Our target is the bacterial small ribosomal subunit protein uS8: MPNLFQGNGFPGSNTGSKKSKLVIIMYINLLTKIKNAQMGKKENIKAVFSKIDEAIVKILSANNYIDGFEKKGRGVKRILDVKLKYIDGKGAINGMKFISKPSRRIYVGYEKIKPVKRGYGMSVVSTPKGVLTNKEAKKEKVGGEMLFEIW

Our starting binder is a miniprotein of 69 residues: EENYGGLFSRKEAEERVKLIAEFYPPKMRERIIRYYRRMAKKKGAEAILEFQDYLIRMAMKELEKEEAQ

Backbone model:
Amino acid sequence: MPNLFQGNGFPGSNTGSKKSKLVIIMYINLLTKIKNAQMGKKENIKAVFSKIDEAIVKILSANNYIDGFEKKGRGVKRILDVKLKYIDGKGAINGMKFISKPSRRIYVGYEKIKPVKRGYGMSVVSTPKGVLTNKEAKKEKVGGEMLFEIW
Amino acid sequence: EENYGGLFSRKEAEERVKLIAEFYPPKMRERIIRYYRRMAKKKGAEAILEFQDYLIRMAMKELEKEEAQ
Repeated sequence: MPNLFQGNGFPGSNTGSKKSKLVIIMYINLLTKIKNAQMGKKENIKAVFSKIDEAIVKILSANNYIDGFEKKGRGVKRILDVKLKYIDGKGAINGMKFISKPSRRIYVGYEKIKPVKRGYGMSVVSTPKGVLTNKEAKKEKVGGEMLFEIW
Repeated sequence: EENYGGLFSRKEAEERVKLIAEFYPPKMRERIIRYYRRMAKKKGAEAILEFQDYLIRMAMKELEKEEAQ
């Protein structure tokens, strides 16, 4: 079967590799949508559902970056409906920085996890124990892939 | 409009579309990129993000079908 496998220099991607790149793009798009809607003073945004995106919005809600979320719809039409949070008319999110990108994945041991903005923000890490904040990952003594920082 | 709260530039948007397009058949990749470029000249960030969501949704749907085999 020469069409699927060409030896050295072969397509290095398999289904798992492609899926992980798409997952990164999904949460990057989710976070970008949230920030854009916040700049436009919108109340809500709707995003494609995924398990990692749901985990991310749970963390954002628990840390007061958004006012909550709902999972709506069924099957492939499932969405996340995210309620944006404003404090004195200003969005609760001041900034974000993507750490891992589809082109470059960044992994960190728990010992090397640093505070964000001197402790005023947080980072989000994908670990074997789930998607955790920097504080949670240090407490659980697990490292993982650094997804993004937010403040 | 070129930067999106510092998180999303036109260059970054095109790179994302190219990465998503790698999941599509080679014949479709250039069509996807051409459509994105025309849209990006005329539309703002919201339309760009919705187009990327659409492409991602279709790619994930196909991936889920393959895993269920």

The structures we discuss are models, and every gain, loss or tie in binding comes from computation, with nothing measured.

The site centres on a target helix that offers hydrophobic Leu22, Ile25, Met26 and Ile28, polar Asn29 and Thr32, and several lysines. Strands bearing Val48, Met96 and Phe98 lie alongside. The binder meets this surface with an N-terminal loop and its first and third helices. Each step is compared with the parent, the best design up to that point.

## Step 1: Phe23 and Leu49

We begin with phenylalanine 23 to asparagine and leucine 49 to lysine. The predicted verdict is a badly impaired binder, and we discard it. In the parent, Phe23 rests on the target's Lys18 and Leu22, and Leu49 on its Thr32 and Lys33. The variant has no reliable pose. Both mutations make a hydrophobic contact polar, so either could be responsible.

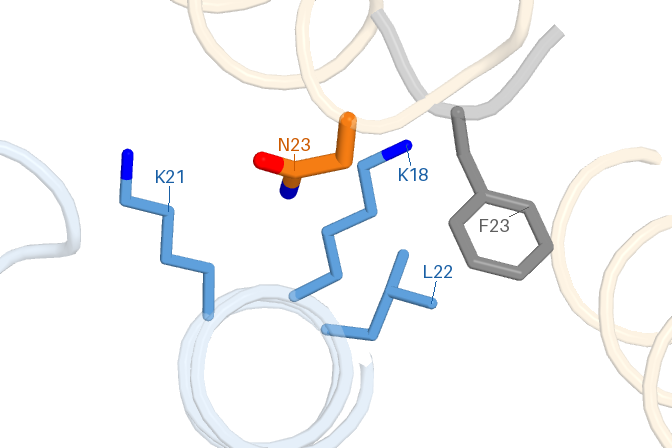
Phenylalanine 23 to asparagine, laid onto the parent's pose by target Lys18, Lys21 and Leu22, with the old side chain gray, the new one orange and target residues blue. Each close-up shows one of several predicted models, with close polar atoms joined by dashes; the text counts only contacts that most of the models share.

## Step 2: Leu7

Next comes leucine 7 to tyrosine. Judged against the parent, its modelled hold is looser. This loop leucine lies against the target's Lys35, Met96 and Phe98. Tyrosine meets Met39 and Lys41 instead, and the binder sits differently, suggesting that the ring fits poorly in leucine's place. We keep leucine.

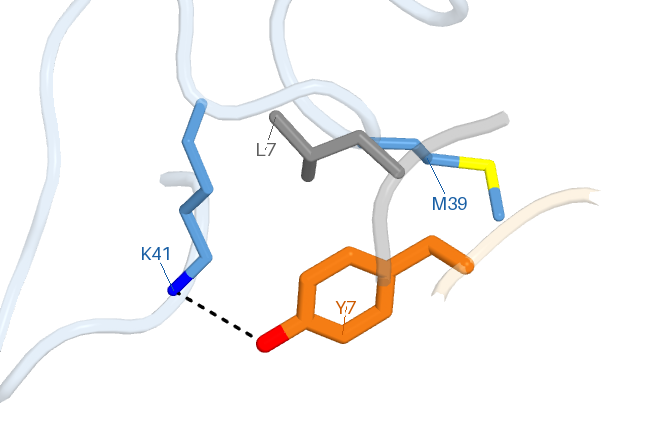
Leucine 7 to tyrosine near target Met39 and Lys41, with the old binder laid onto the new pose.

## Step 3: Leu19 and Gln52

The verdict on leucine 19 to tryptophan with glutamine 52 to arginine is sharply reduced predicted binding, so the parent stays. Its Leu19 touches the target's Pro102, and its Gln52 hydrogen-bonds to the target's Asn29. The variant cannot be placed with confidence. Tryptophan's bulk and arginine's charge are both plausible causes.

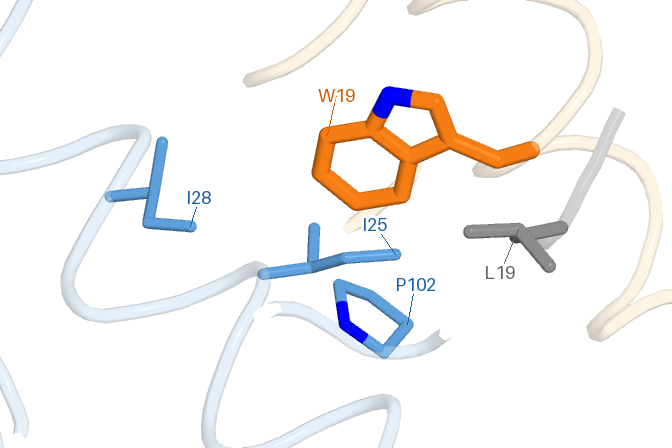
Leucine 19 to tryptophan, with target Ile25, Ile28 and Pro102.

## Step 4: Phe23

For phenylalanine 23 to leucine, the prediction is an equivalent binder. Leucine retains the target's Lys18 and Leu22 and adds Ile25, while the binder's Leu7 and Arg57 lose touch with target Met96 and Val48, respectively. A hydrophobic side chain seems sufficient here, even without a ring. A tie leaves the parent in place.

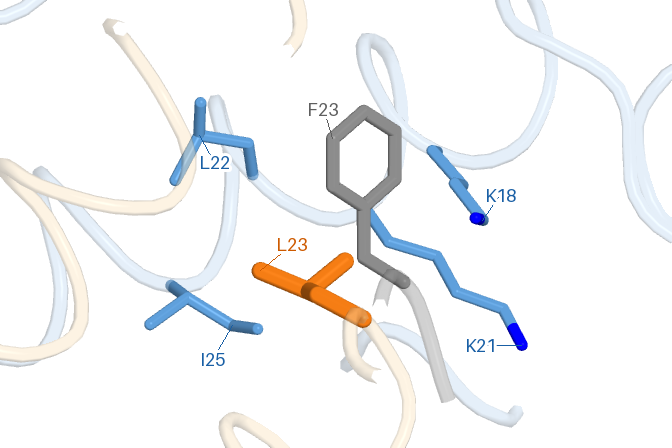
Phenylalanine 23 to leucine, with target Lys18, Lys21, Leu22 and Ile25.

## Step 5: Leu49

With leucine 49 to arginine, the expected hold is far looser, and we drop the variant. Leucine's packing on the target's Thr32 and Lys33 gives way to no dependable pose at all. Placing a positive charge beside Lys33 probably costs both packing and electrostatic fit. The lysine in step 1 may have done likewise.

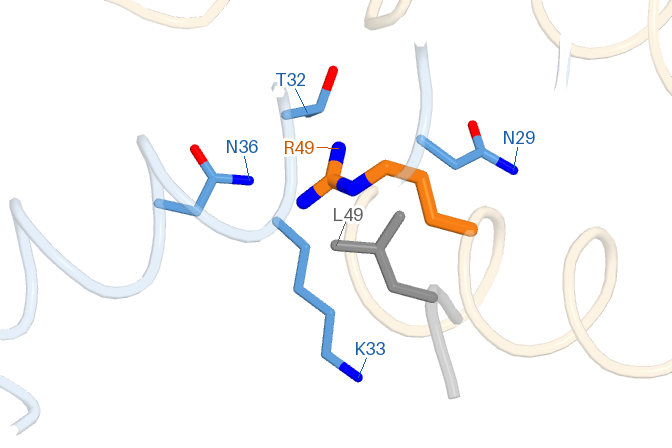
Leucine 49 to arginine, with target Asn29, Thr32, Lys33 and Asn36.

## Step 6: Glu67

The computed verdict on glutamate 67 to aspartate is essentially unchanged binding. Glutamate forms a salt bridge with the target's Lys19, whereas the shorter aspartate makes no lasting contact. This bridge near the binder's end appears dispensable, as solvent-exposed ones often are. The parent stands.

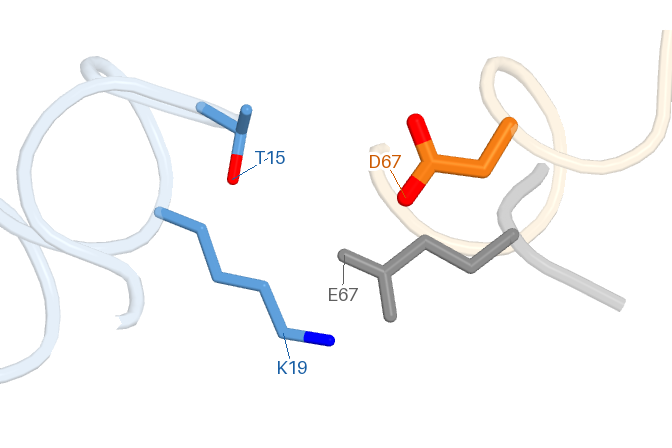
Glutamate 67 to aspartate, with target Thr15 and Lys19.

## Step 7: Leu63

Leucine 63 to serine gives a binder predicted to be on a par with the parent, which we keep. Leucine leans on the target's Thr15 and Lys19, while serine only grazes Lys19. The binder's Glu22 gains a backbone hydrogen bond with target Lys18. Either that compensates, or the packing at this edge matters little.

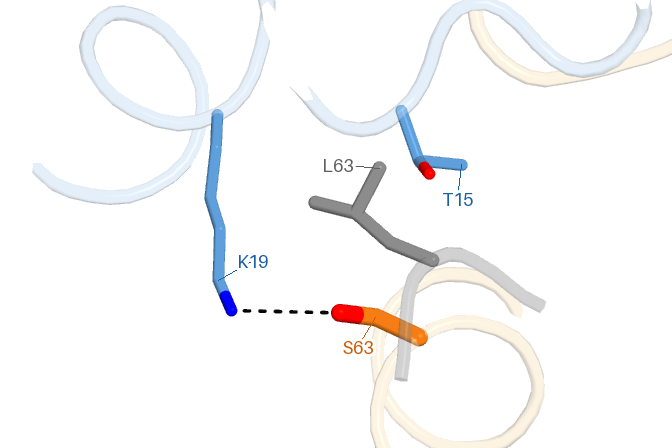
Leucine 63 to serine, with target Thr15 and Lys19.

## Step 8: Phe23 and Leu63

Now we pair phenylalanine 23 to glutamine with leucine 63 to glutamate. The modelled hold is much looser, and neither is kept. The parent's packing around target Lys18, Lys19 and Leu22 is replaced by no convincing pose. Since position 63 tolerated serine, suspicion falls on a polar residue at 23, though glutamate is not tested alone.

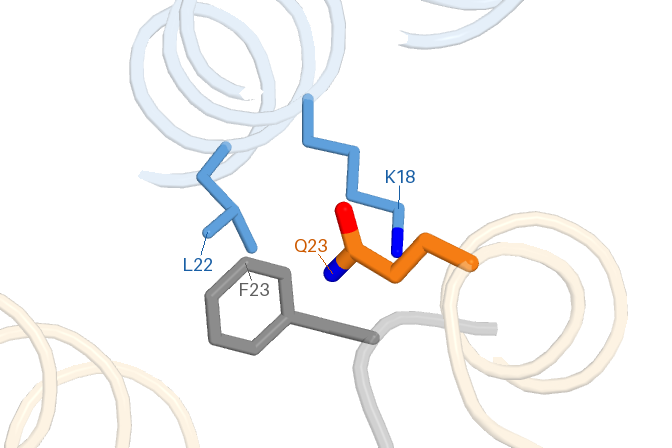
Phenylalanine 23 to glutamine, laid onto the parent's pose by target Lys18 and Leu22.

## Step 9: Gly5

The verdict on glycine 5 to methionine is no real change in predicted binding. Glycine hardly reaches the target's Met39, whereas methionine lies against both Met39 and Asn36. Extra contact from this loop position evidently need not bring a benefit, and glycine remains.

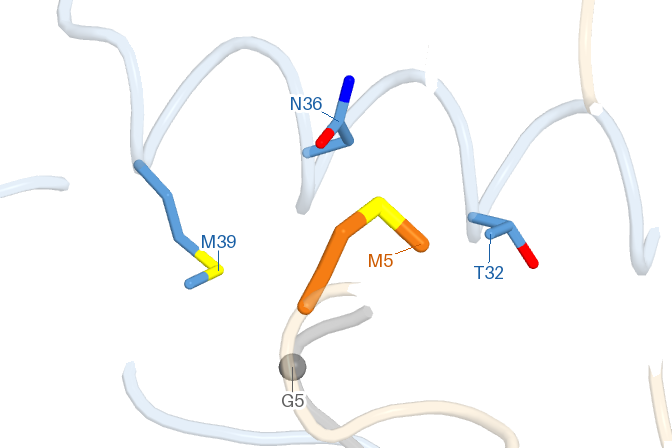
Glycine 5 to methionine, with target Thr32, Asn36 and Met39.

## Step 10: Leu7

Leucine 7 to serine yields a binder predicted to be impaired, so we set it aside. Leucine fills the space by the target's Lys35, Met96 and Phe98, and with serine the pose becomes uncertain. Taken with the tyrosine result, this suggests a need for a medium-sized hydrophobic side chain.

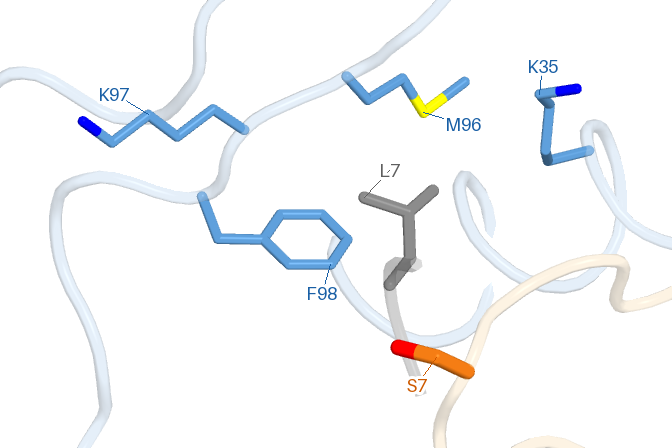
Leucine 7 to serine, laid onto the parent's pose by target Lys35, Met96, Lys97 and Phe98.

## Step 11: Glu50

With glutamate 50 to proline, the computed hold is far looser, and the parent stays. Glutamate pairs with the target's Lys33, while the proline variant finds no trustworthy pose. Proline removes the charge and also lacks the backbone NH that a helix uses, so it may disturb the third helix itself.

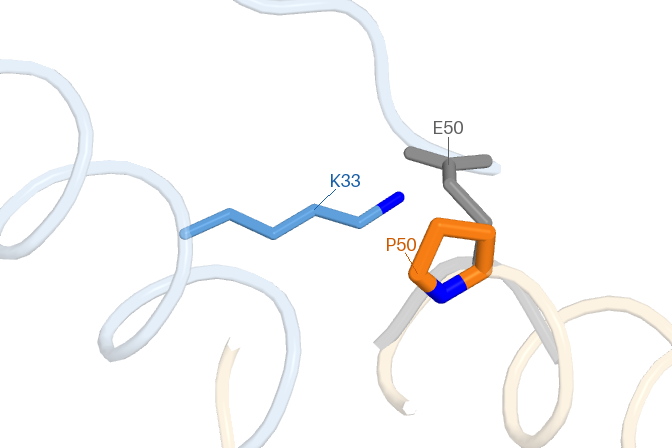
Glutamate 50 to proline, with target Lys33.

## Step 12: Ile20

The verdict on isoleucine 20 to leucine is greatly improved predicted binding, making this our new parent. Both isomers pack against the target's Ile25, so the visible gains lie elsewhere. The binder's Glu12 forms a salt bridge with target Lys101, its Arg16 reaches Ile25, and its Leu49 makes a backbone hydrogen bond with Asn29. Leucine branches farther from the backbone and suits helices better, which may let the whole binder settle more snugly.

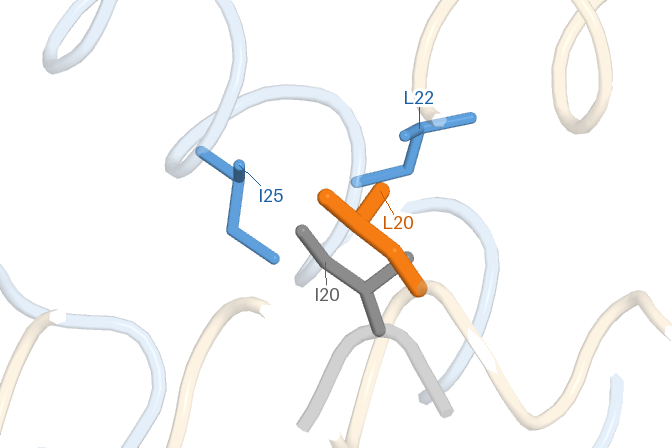
Isoleucine 20 to leucine, with target Leu22 and Ile25.

## Step 13: Leu20 and Phe23

Leucine 20 to phenylalanine with phenylalanine 23 to tyrosine gives a severely impaired binder in the prediction, and we reject both. Phe20 still meets the target's Ile25, and Tyr23 trades Lys18 for Lys21 and Ile25 while keeping Leu22. Some contacts appear elsewhere, but those gained in step 12 vanish. Crowding around Ile25 is a reasonable guess, though we cannot assign it to one mutation.

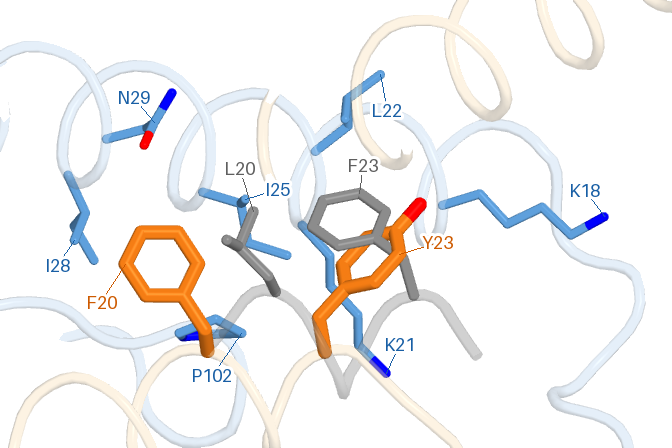
Phenylalanine 23 to tyrosine and leucine 20 to phenylalanine, with the old binder laid onto the new pose by target Lys18, Lys21, Leu22, Ile25, Ile28, Asn29 and Pro102.

## Step 14: Phe8

After phenylalanine 8 to methionine, the modelled hold is neither firmer nor looser, so phenylalanine stays. Its ring now touches the target's Ile28, Thr32 and Phe98, of which methionine keeps only Thr32. The binder's Arg16 gains a hydrogen bond to Thr32, and its Leu63 reaches target Leu22. Notice that the contacts gained in step 12 disappear here too, without penalty, so they are unlikely to explain that improvement by themselves.

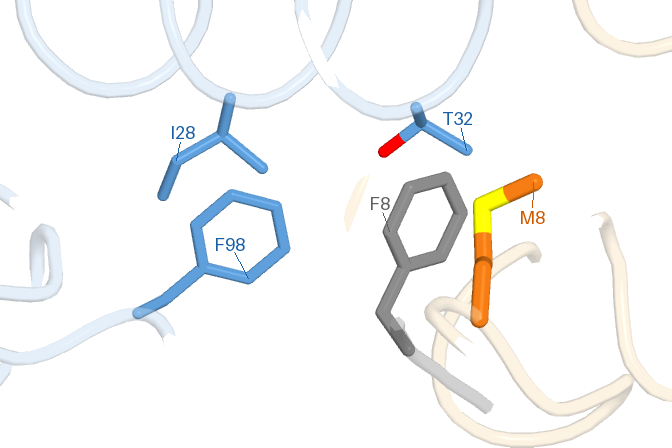
Phenylalanine 8 to methionine, with target Ile28, Thr32 and Phe98.

## Step 15: Gln52

The verdict on glutamine 52 to methionine is improved predicted binding, and we carry it forward. Glutamine began with a hydrogen bond to the target's Asn29, but in the current parent it merely brushes that residue. Methionine packs against it, and the binder's Glu66 gains a salt bridge with target Lys18. A flexible nonpolar chain may fill this space better than an amide with no good partner.

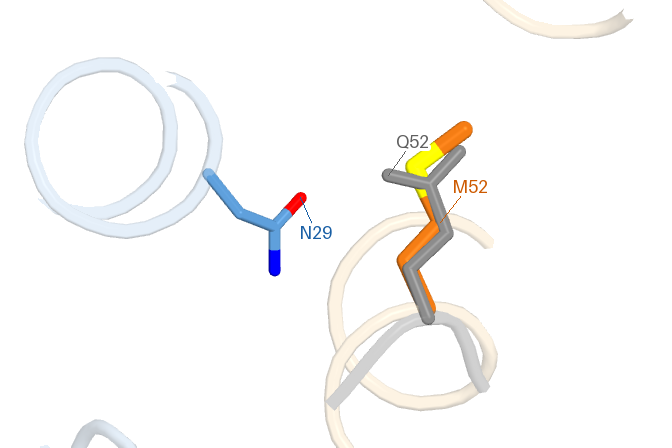
Glutamine 52 to methionine, with target Asn29.

## Step 16: Leu20

Leucine 20 to isoleucine restores the starting residue, and the prediction is an impaired binder. Contact with the target's Ile25 persists, and the binder's Met60 gains target Leu22. However, its Leu49 loses Asn36 and the backbone hydrogen bond with Asn29, and its Ile56 also loses Asn29. Side-chain shape at 20 seems to influence how the third helix sits. We keep leucine.

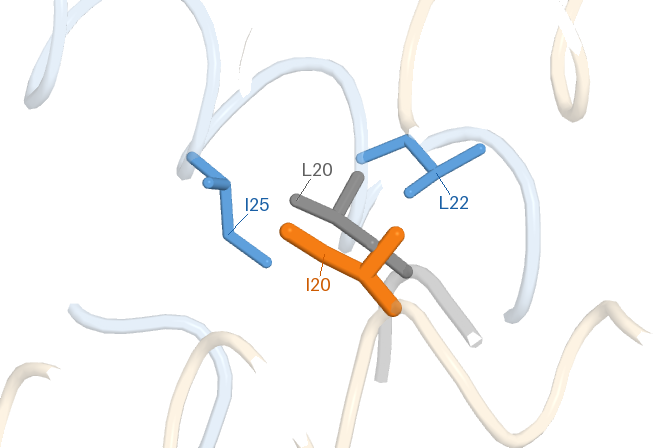
Leucine 20 to isoleucine, with target Leu22 and Ile25.

## Step 17: Leu7 and Asp53

We combine leucine 7 to isoleucine with aspartate 53 to asparagine. The expected hold is much looser, and the parent stands. Ile7 retains the target's Thr32 and Lys35 but loses Met96 and Phe98. Asp53 hydrogen-bonds to target Asn29, pairs with Lys33 and touches Val48, whereas neutral asparagine only skims Asn29. The pose also shifts. Losing that central charge looks costly, but both positions have given up contacts.

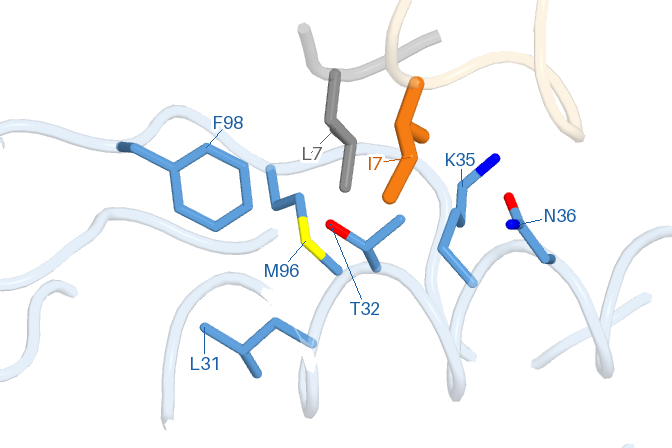
Leucine 7 to isoleucine, with target Leu31, Thr32, Lys35, Asn36, Met96 and Phe98.

## Step 18: Glu50

The computed verdict on glutamate 50 to leucine is reduced binding, so glutamate remains. The salt bridge to the target's Lys33 dwindles to a faint touch, and the binder's Leu49 and Met52 lose their hydrogen bond and packing with Asn29, respectively. Because leucine is comfortable in a helix, this points to the charge more clearly than proline did.

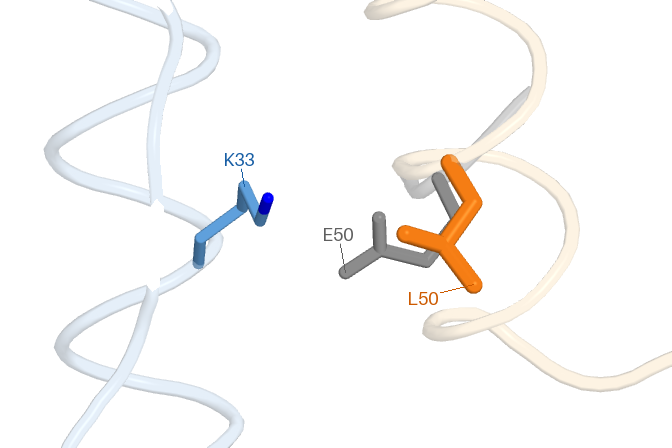
Glutamate 50 to leucine, with target Lys33.

## Step 19: Leu7 and Tyr24

Leucine 7 to isoleucine with tyrosine 24 to leucine gives a binder predicted to be improved, and we adopt both. Ile7 keeps the target's Thr32, Lys35 and Met96, giving up Phe98. Neither residue at loop position 24 makes sustained contact with the target. The contacts do not explain the gain, and neither mutation can take sole credit. Still, isoleucine can evidently work at 7, which strengthens the case against Asn53 in step 17.

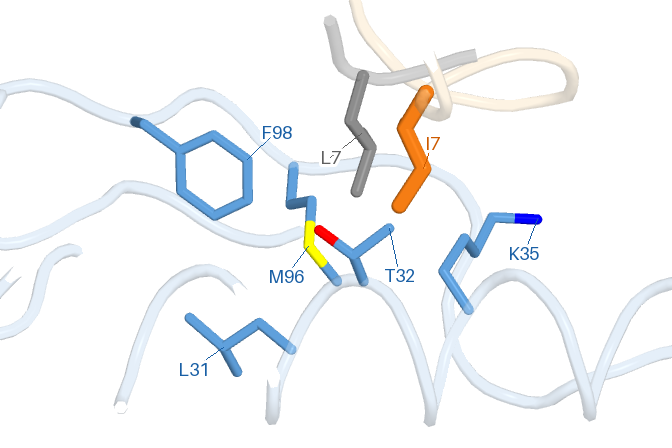
Leucine 7 to isoleucine, with target Leu31, Thr32, Lys35, Met96 and Phe98.

That gives us the best design overall: EENYGGIFSRKEAEERVKLLAEFLPPKMRERIIRYYRRMAKKKGAEAILEFMDYLIRMAMKELEKEEAQ

It differs from the start by Ile7, Leu20, Leu24 and Met52. Its modelled interface is confident, and its predicted binding is far better than the starting binder's.

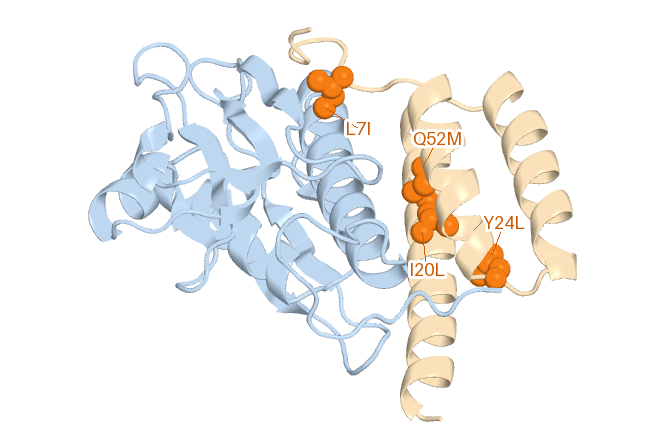
The whole final complex, with the target pale blue, the binder pale orange and the side chains that differ from the start as orange spheres.

So what does this target want? The predictions favor hydrophobic side chains of the right shape along its helix. That means leucine at binder position 20 against target Ile25, phenylalanine or leucine at 23 against Leu22, leucine at 49 against Thr32 and Lys33, and methionine at 52 against Asn29. The binder's Ile56 and Met60 extend this surface, though neither is varied here. In the loop, position 7 suits leucine or isoleucine beside target Lys35 and Met96, with isoleucine succeeding in the company of Leu24.

The predictions also favor negative charge facing the target's Lys33, from the binder's Glu50 and probably Asp53. Binder positions 5, 8, 63 and 67 look more forgiving. They argue against positive charge at 49, proline or leucine at 50, serine or tyrosine at 7, and isoleucine at 20. On the weaker evidence of paired mutations, they also discourage polar residues at 23, arginine at 52 and large rings at 19 or 20.